# Nanobody interface with a lasso peptide biosynthesis B2 protein

A phenylalanine on a loop marks this site on the target, the lasso peptide biosynthesis B2 protein from Rhodococcus. The site also includes nonpolar strand residues, part of a helix and several arginines. Nothing here was measured: all structures and outcomes came from computational prediction.

Target sequence: MSFQTTFERPNRHVSPGMRLLATVCIALSRLLIRLRVTVLVRVLTFLSRTARAANHWQAERSRDAVVVSSIYCAEQNGCLLRSTSASLLCLVRYRRWPAWVVGVQSREPFAAHAWIEVDKVPVGEAKLIAQFRPLIEVPGRP

Starting nanobody: QVQLVETGGGLVQPGGSLRLSCTASGFNFSDNFMTWYRQAPGKQRELVAVIYIDLGKTNYTDSVRGRFTISRDNTKNMVYLQMNSLKPEDTAVYYCNVLGGKSWGQGTQVTVSS

Modelled complex:
């Protein structure tokens, strides 16, 4: 079961260069998310070890660029593509890694969701994510 | 077709222990999130524990953390819930399911009373 949501519009302008990088990261993420979850987690874990944890500003800008660059990533059902793309973009643009998290909803309708965090605080989806219990976490280095 | 059979419930005194078992069939066990839920009379079904089978990652609702342990046996397609230090508020019908699954087993009744 997934939640439908309206298109999220970032509050900040996203430069054409950042949109281009986001588009490339989205394309790579489309390939990565076809993998089994175990394999995806191992790939993301490997990448996360190459970078220190992102700050909130870096993670937010990365997520905003992904959401602006793909209507599918703006939708709730696009959470895996959105979160993976935001992490990759944050790594490529800022050489930092926001925590990549998958969680499960604690009440009906039961579903999984994927998002990014900084200091255990979700980026861009706090109200929705409060209903979820984290299960898989791929943080950057401290 | 997905089939889920819960066993191991019963009547216990507060502080007691039970081990619930879930036999699962009809899907690829290792690629799934398996969950234990519970439903007390007049309440919504709620998550108790979850495991991602392939990686063994687990989480719990706060009221059972430290007392309950979810585990699996991939060779037998089984998921377990070890329940220790049981309290009257744990009284409920317990169900297992794959995450997002729409077919439910009969569940197993757990009753904790003095």
């Amino acid at each position: 079961m997934s939640f439908q949501t309206t298109f999220e519009r970032p509050n900040r302008h996203v430069s054409p260069g950042m949109r281009l990088l986001a588009t490339v990261c989205i394309a790579l993420s489309r390939l990565l998310i076809r993998l089994r979850v175990t394999v995806l987690v191992r790939v993301l874990t490997f990448l996360s070890r190459t970078a220190r944890a992102a700050n909130h500003w870096q993670a937010e800008r990365s997520r905003d660029a992904v959401v602006v660059s793909s209507i599918y990533c703006a939708e709730q059902n696009g959470c895996l593509l959105r979160s993976t793309s935001a992490s990759l973009l944050c790594l490529v643009r800022y050489r930092r890694w926001p925590a990549w998290v998958v969680g499960v909803q604690s009440r009906e309708p039961f579903a999984a969701h994927a998002w990014i965090e900084v200091d255990k605080v979700p980026v861009g989806e706090a109200k929705l994510i409060a209903q979820f219990r984290p299960l898989i976490e791929v943080p950057g280095r401290p | 077709q997905v089939q889920l059979v819960e066993t191991g419930g019963g009547l216990v005194q507060p502080g007691g222990s039970l081990r619930l078992s879930c036999t699962a069939s009809g899907f690829n066990f290792s690629d799934n999130f398996m969950t234990w839920y519970r439903q007390a009379p007049g309440k919504q079904r709620e998550l108790v524990a979850v495991i991602y089978i392939d990686l063994g990652k687990t989480n719990y609702t706060d009221s059972v953390r430290g007392r309950f342990t979810i585990s699996r046996d991939n060779t037998k397609n089984m998921v377990y819930l070890q329940m220790n230090s049981l309290k009257p508020e744990d009284t409920a019908v317990y169900y297992c399911n794959v995450l997002g699954g729409k077919s439910w087993g009969q569940g197993t009744q757990v009753t904790v009373s003095s």

Residues are numbered sequentially along each chain, not by an antibody scheme. Each variant was made from the working design, the best nanobody up to that point, and compared with it. Swapped residues always belong to the binder.

## The target's Phe110 loop and helix

The first variant was Ile53→Val + Leu99→Val. Ile53 in CDR2 had no steady contact, while Leu99 in CDR3 lay against target Val104, Phe110, Ala111 and Ala112. The modelled interface improved, and this became the working design. Val99 kept all those partners but Phe110, and Val53 still had none. A compact side chain may fit better at 99, though neither swap was tested alone.

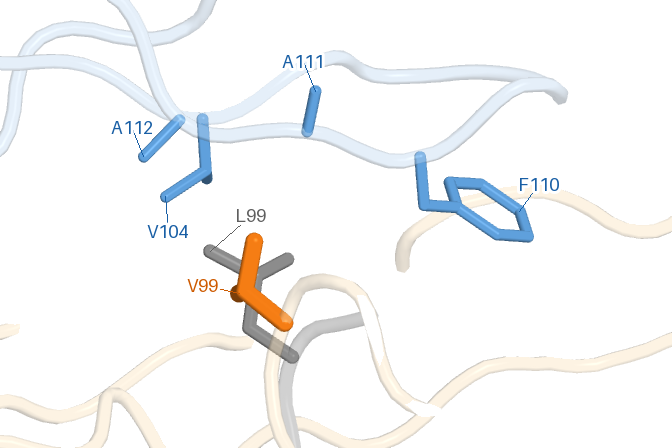
Leu99→Val beside target Val104, Phe110, Ala111 and Ala112, with the old side chain gray, the new one orange and target residues blue. Dashes in these pictures mark polar contacts in a single prediction; only those that persist from model to model count as bonds in the text.

Leu55→Ile + Gly100→Asp changed a CDR2 leucine resting on target Thr38 and Val41, and a CDR3 glycine grazing target Phe110. The variant scored below the working design. Ile55 had no steady contact, Asp100 added none, and the salt bridge to target Arg36 passed from binder Asp54 to Asp31. Leucine's shape may reach the helix more easily.

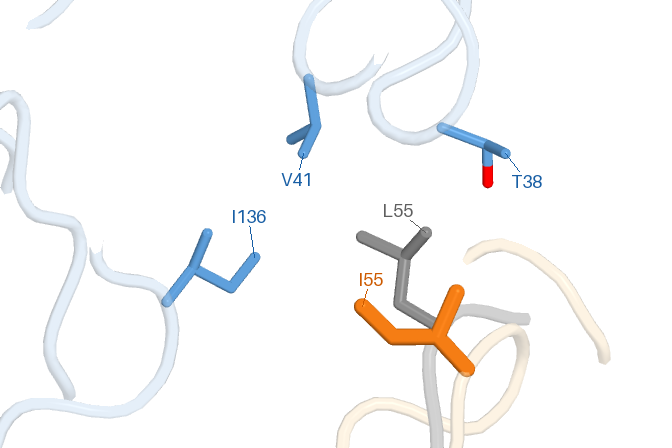
Leu55→Ile with target Thr38, Val41 and Ile136.

## CDR1 and the nonpolar strands

In Phe33→Leu + Tyr52→Met, the CDR1 phenylalanine had covered target Val102, Leu135 and Ile136. The CDR2 tyrosine had touched target Val37 and Ile136 and hydrogen-bonded to Thr38. The predicted effect was strongly negative. Leu33 reached only Leu135 and Met52 only Val37, suggesting that nonpolar character alone could not replace the rings and hydroxyl.

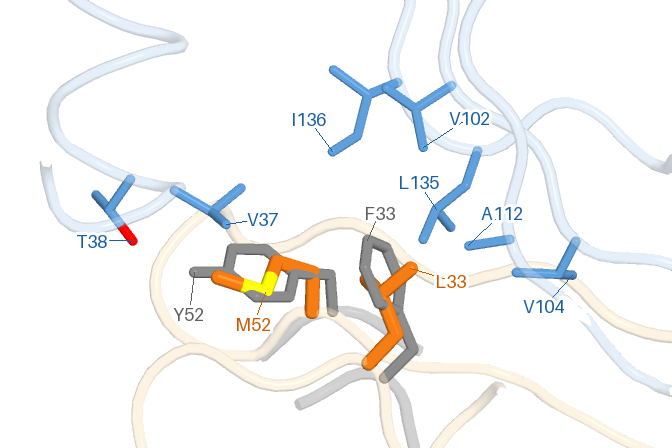
Phe33→Leu + Tyr52→Met among target Val37, Thr38, Val102, Leu135 and Ile136.

Phe33→Tyr + Thr58→Asn altered the same ring and a CDR2 threonine that skimmed target Leu135. The pair was predicted to be very damaging. The nanobody could not be placed reliably, so contacts offer no explanation. One possibility is that the added hydroxyl was costly to bury among nonpolar residues.

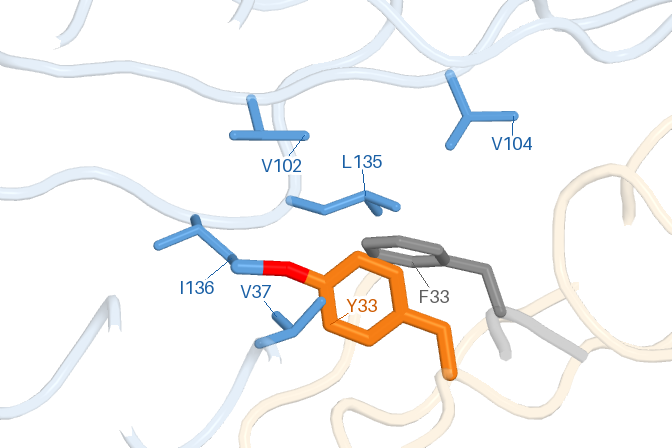
Phe33→Tyr with target Val37, Val102, Val104, Leu135 and Ile136.

Asp31→Asn + Phe33→Gly combined another swap of that ring with one at a CDR1 aspartate, which had touched target Arg36 and hydrogen-bonded to the Val37 backbone. This variant scored far below the working design. Its placement was also uncertain, but glycine would presumably leave the strands uncovered.

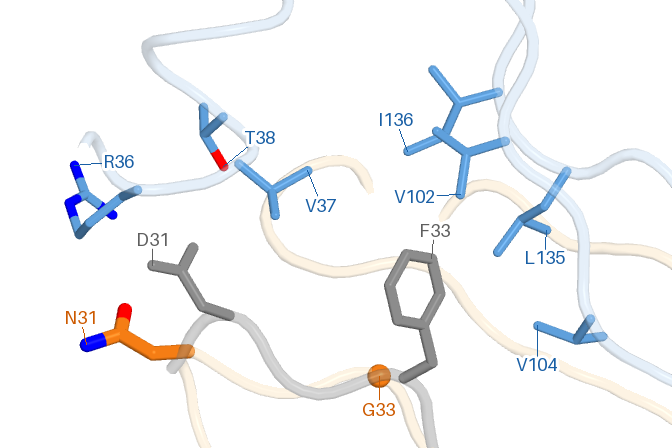
Asp31→Asn + Phe33→Gly, laid onto the earlier design's pose, near target Arg36, Val37, Val102, Leu135 and Ile136.

## CDR2 across the strands and helix

Thr58→Val + Asn59→Leu + Val99→Met came next. Thr58 had skimmed target Leu135, Asn59 in CDR2 had hydrogen-bonded to the target Pro134 backbone, and Val99 had met target Val104, Ala111 and Ala112. The modelled interface deteriorated. Val58 stayed marginal, Leu59 traded the hydrogen bond for contact with target Arg133, and Met99 added target Phe110. Binder Val50 came away from the strands, so the extra reach may have disturbed neighboring packing.

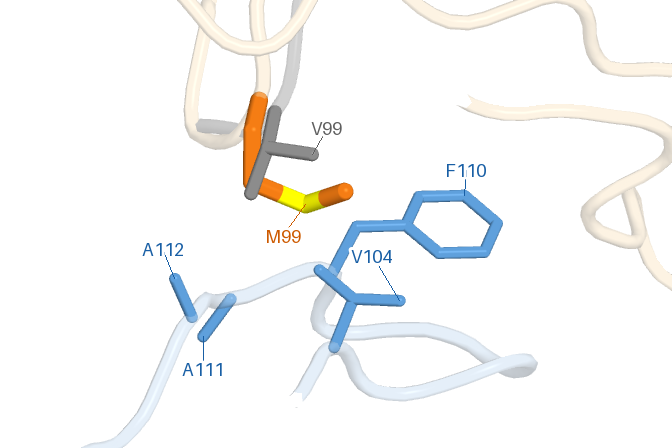
Val99→Met with target Val104, Phe110, Ala111 and Ala112.

Tyr52→Asp + Lys57→Tyr changed the tyrosine bonded to target Thr38 and a CDR2 lysine lying along target Leu135 and Ile136. Together they were predicted to be very harmful. Tyr57 retained the lysine's partners, but Asp52 only brushed the target. The likely cost was losing the ring and its hydrogen bonds while putting a charge beside nonpolar surface.

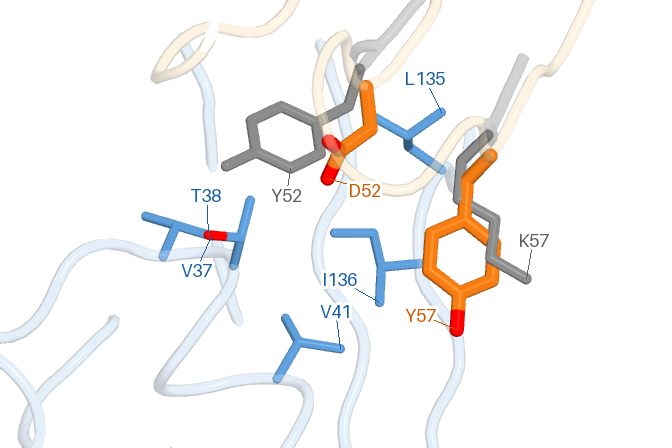
Tyr52→Asp + Lys57→Tyr with target Val37, Thr38, Val41, Leu135 and Ile136.

Tyr52→Val + Val99→Ile involved the same tyrosine and the valine beside target Val104, Ala111 and Ala112. The predicted effect was negative. Val52 contacted target Leu135 and Ile136 without bonding to Thr38, and Ile99 kept only Val104. Either loss could account for the result.

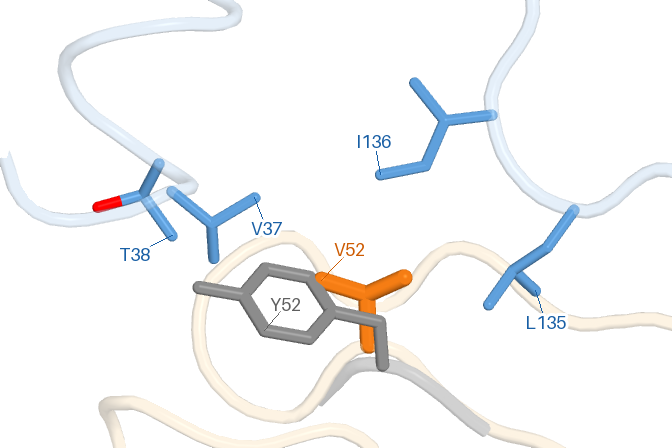
Tyr52→Val with target Val37, Thr38, Leu135 and Ile136.

In Tyr52→Leu + Asp54→Glu, both original CDR2 residues had hydrogen-bonded to target Thr38, and Asp54 had also formed a salt bridge with target Arg36. The modelled interface deteriorated sharply. Glu54 preserved those interactions and added a bridge to target Arg42, while Leu52 touched target Thr38 and Ile136 without hydrogen bonds. The extra charge pair apparently could not make up for the tyrosine.

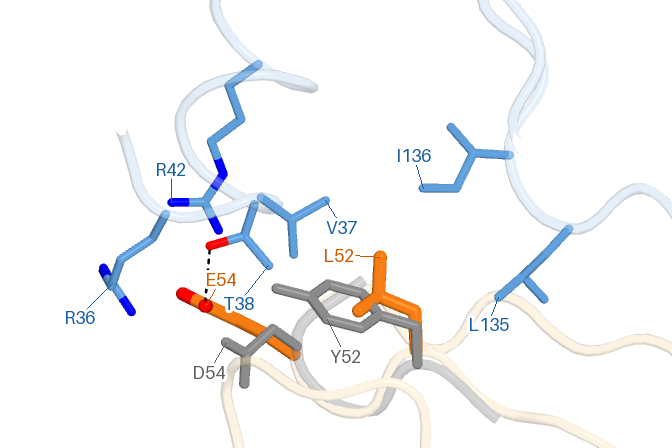
Tyr52→Leu + Asp54→Glu near target Arg36, Thr38, Arg42 and Ile136.

Asn28→Asp + Val50→Pro changed a CDR1 residue with no steady contact and a CDR2 valine seated on target Val104 and Leu135. This was predicted to be advantageous, and both swaps were carried forward. Asp28 formed a salt bridge with target Arg36, Pro50 kept the valine's partners, and binder Leu47 gained contact with Val104. Charge pairing, proline's rigidity or both may have helped.

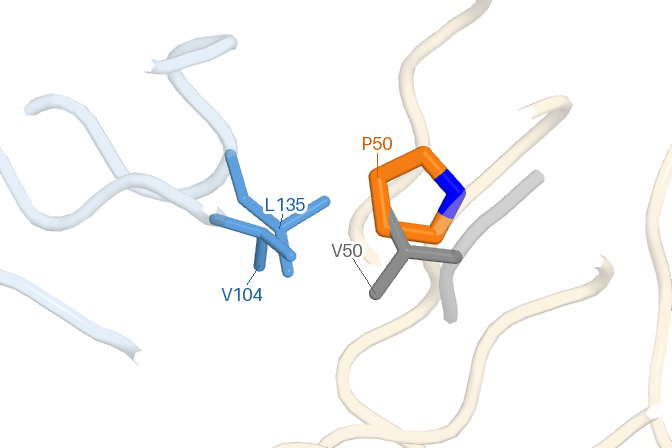
Val50→Pro with target Val104 and Leu135.

## Around target Arg36 and Ile136

Ser30→Asn + Tyr52→Thr + Gly100→Glu spanned all three CDRs. Ser30 had hydrogen-bonded to target Arg36, Tyr52 had engaged target Val37, Thr38 and Ile136, and Gly100 had grazed target Phe110. The variant scored far below the new working design. Asn30 made a backbone hydrogen bond to Arg36, and Glu100 reached target Ala111 and Ala112. Thr52, however, touched only target Leu135 and Ile136, and binder Asp54 and Leu55 each lost an interaction with Thr38. Threonine was probably too short to link helix and strand.

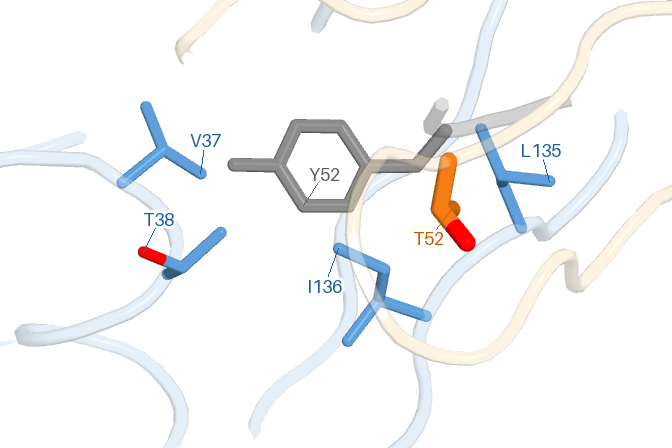
Tyr52→Thr with target Val37, Thr38, Leu135 and Ile136.

With Asp31→Glu + Phe33→Ser + Asn59→Lys, the residues concerned had contacted target Arg36 and Val37, the nonpolar strands, and target Arg133 and Pro134, respectively. The combination was predicted to be highly damaging. No dependable arrangement of the complex emerged. Loss of the ring is a plausible cause, as is a lysine near Arg133.

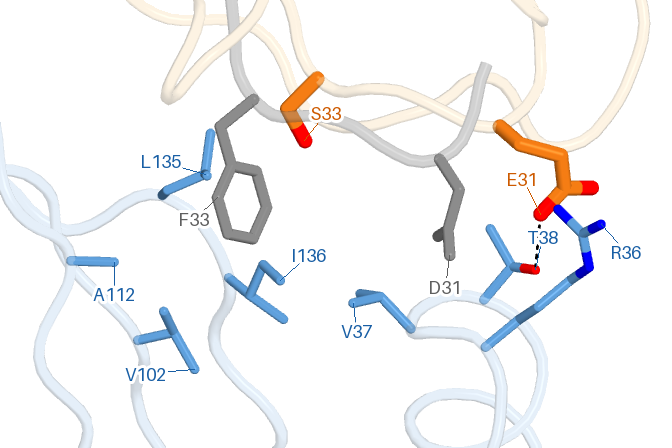
Asp31→Glu + Phe33→Ser near target Arg36, Val37, Val102, Leu135 and Ile136.

Asn32→Ser + Lys57→Phe + Gly101→Asn changed a lysine that by then touched only target Ile136, plus CDR1 and CDR3 residues without steady contacts. The predicted effect was positive, and all three swaps entered the working design. Phe57 spread across target Val41, Leu135 and Ile136, while Ser32 and Asn101 remained unengaged. Broader nonpolar coverage by the ring is the likeliest reason, although no variant isolated it.

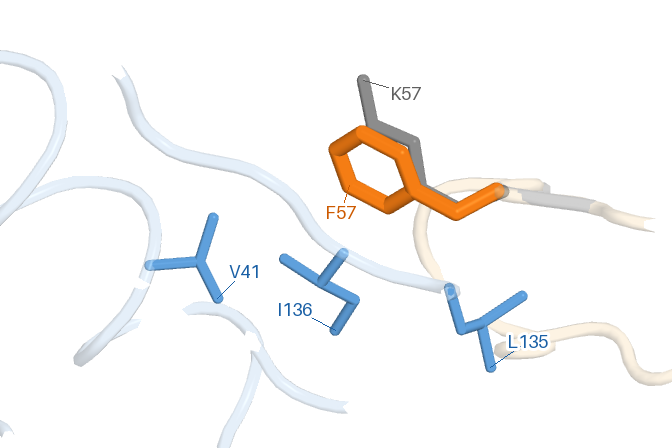
Lys57→Phe with target Val41, Leu135 and Ile136.

## CDR3 and target Val104

Before Asp31→Glu + Thr58→Ile + Val99→Pro, Asp31 had engaged target Arg36 and Val37, Thr58 had skimmed target Leu135, and Val99 had met target Val104 and both alanines. The modelled interface deteriorated greatly. Glu31 lost the hydrogen bond to Val37, Ile58 had no steady contact, and Pro99 kept only Val104. Binder Tyr52 also lost part of its hold on the helix, suggesting a shift across the interface.

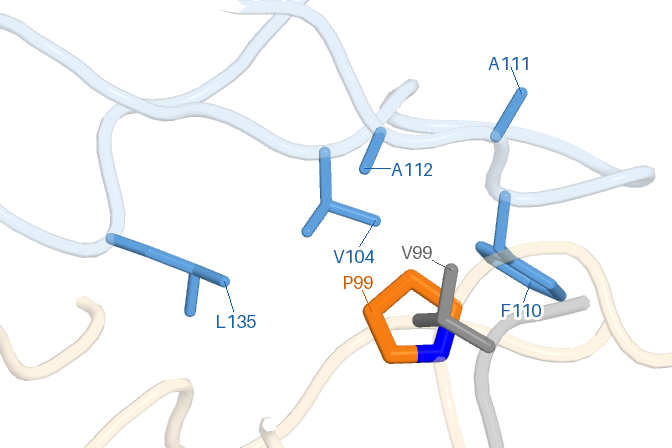
Val99→Pro with target Val104, Phe110, Ala111, Ala112 and Leu135.

Pro50→Val + Asp54→Glu + Val99→Leu changed the proline on target Val104 and Leu135, the aspartate bonded to target Arg36 and Thr38, and the same CDR3 valine. It scored below the working design. Val50 touched only Leu135, and Glu54 rested on Thr38 without either polar bond. Leu99 regained target Phe110, which apparently did not offset those losses.

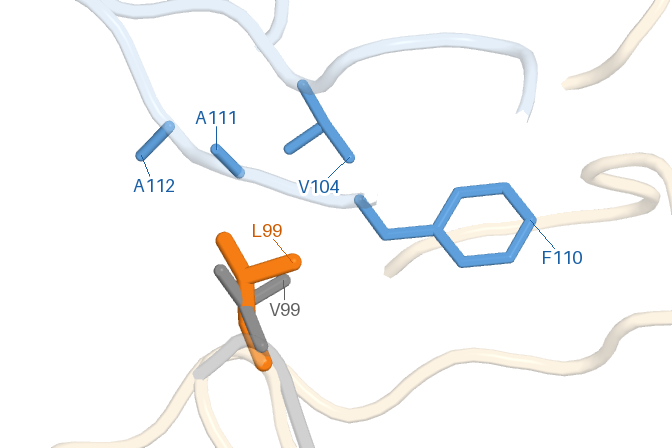
Val99→Leu with target Val104, Phe110, Ala111 and Ala112.

## The whole interface

The best design carried Asn28→Asp + Asn32→Ser + Val50→Pro + Ile53→Val + Lys57→Phe + Leu99→Val + Gly101→Asn. It scored far above the starting nanobody, and its interface was predicted with confidence.

Final nanobody: QVQLVETGGGLVQPGGSLRLSCTASGFDFSDSFMTWYRQAPGKQRELVAPIYVDLGFTNYTDSVRGRFTISRDNTKNMVYLQMNSLKPEDTAVYYCNVVGNKSWGQGTQVTVSS

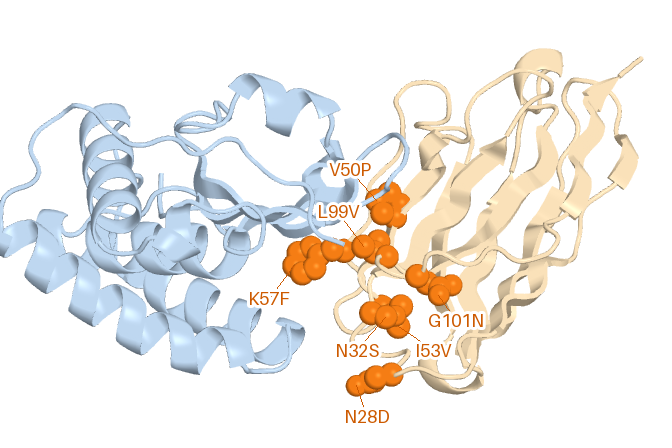
The final complex, with the target pale blue, the binder pale orange and side chains that differ from the start as orange spheres.

The predictions favored aromatic cover over target Leu135, Ile136 and the adjoining helix. Binder Phe33, Tyr52 and Phe57 supplied it, with Tyr52 also hydrogen-bonding to target Thr38 and binder Leu55 resting alongside. Around target Arg36 they favored short acidic or polar side chains: binder Asp28, Ser30, Asp31 and Asp54. Near target Val104 they favored compact nonpolar ones, Pro50 and Val99. Binder Asn59 and framework Leu47 provided hydrogen bonds to the target backbone, while framework Tyr37, Arg45 and Trp104 covered target Phe110.

The predictions argued most strongly against replacing binder Phe33 or Tyr52. They also disfavored variants with glutamate at 54, an acid at 100, or a larger residue or proline at 99. Because swaps always came in groups, each single-position preference remains an inference.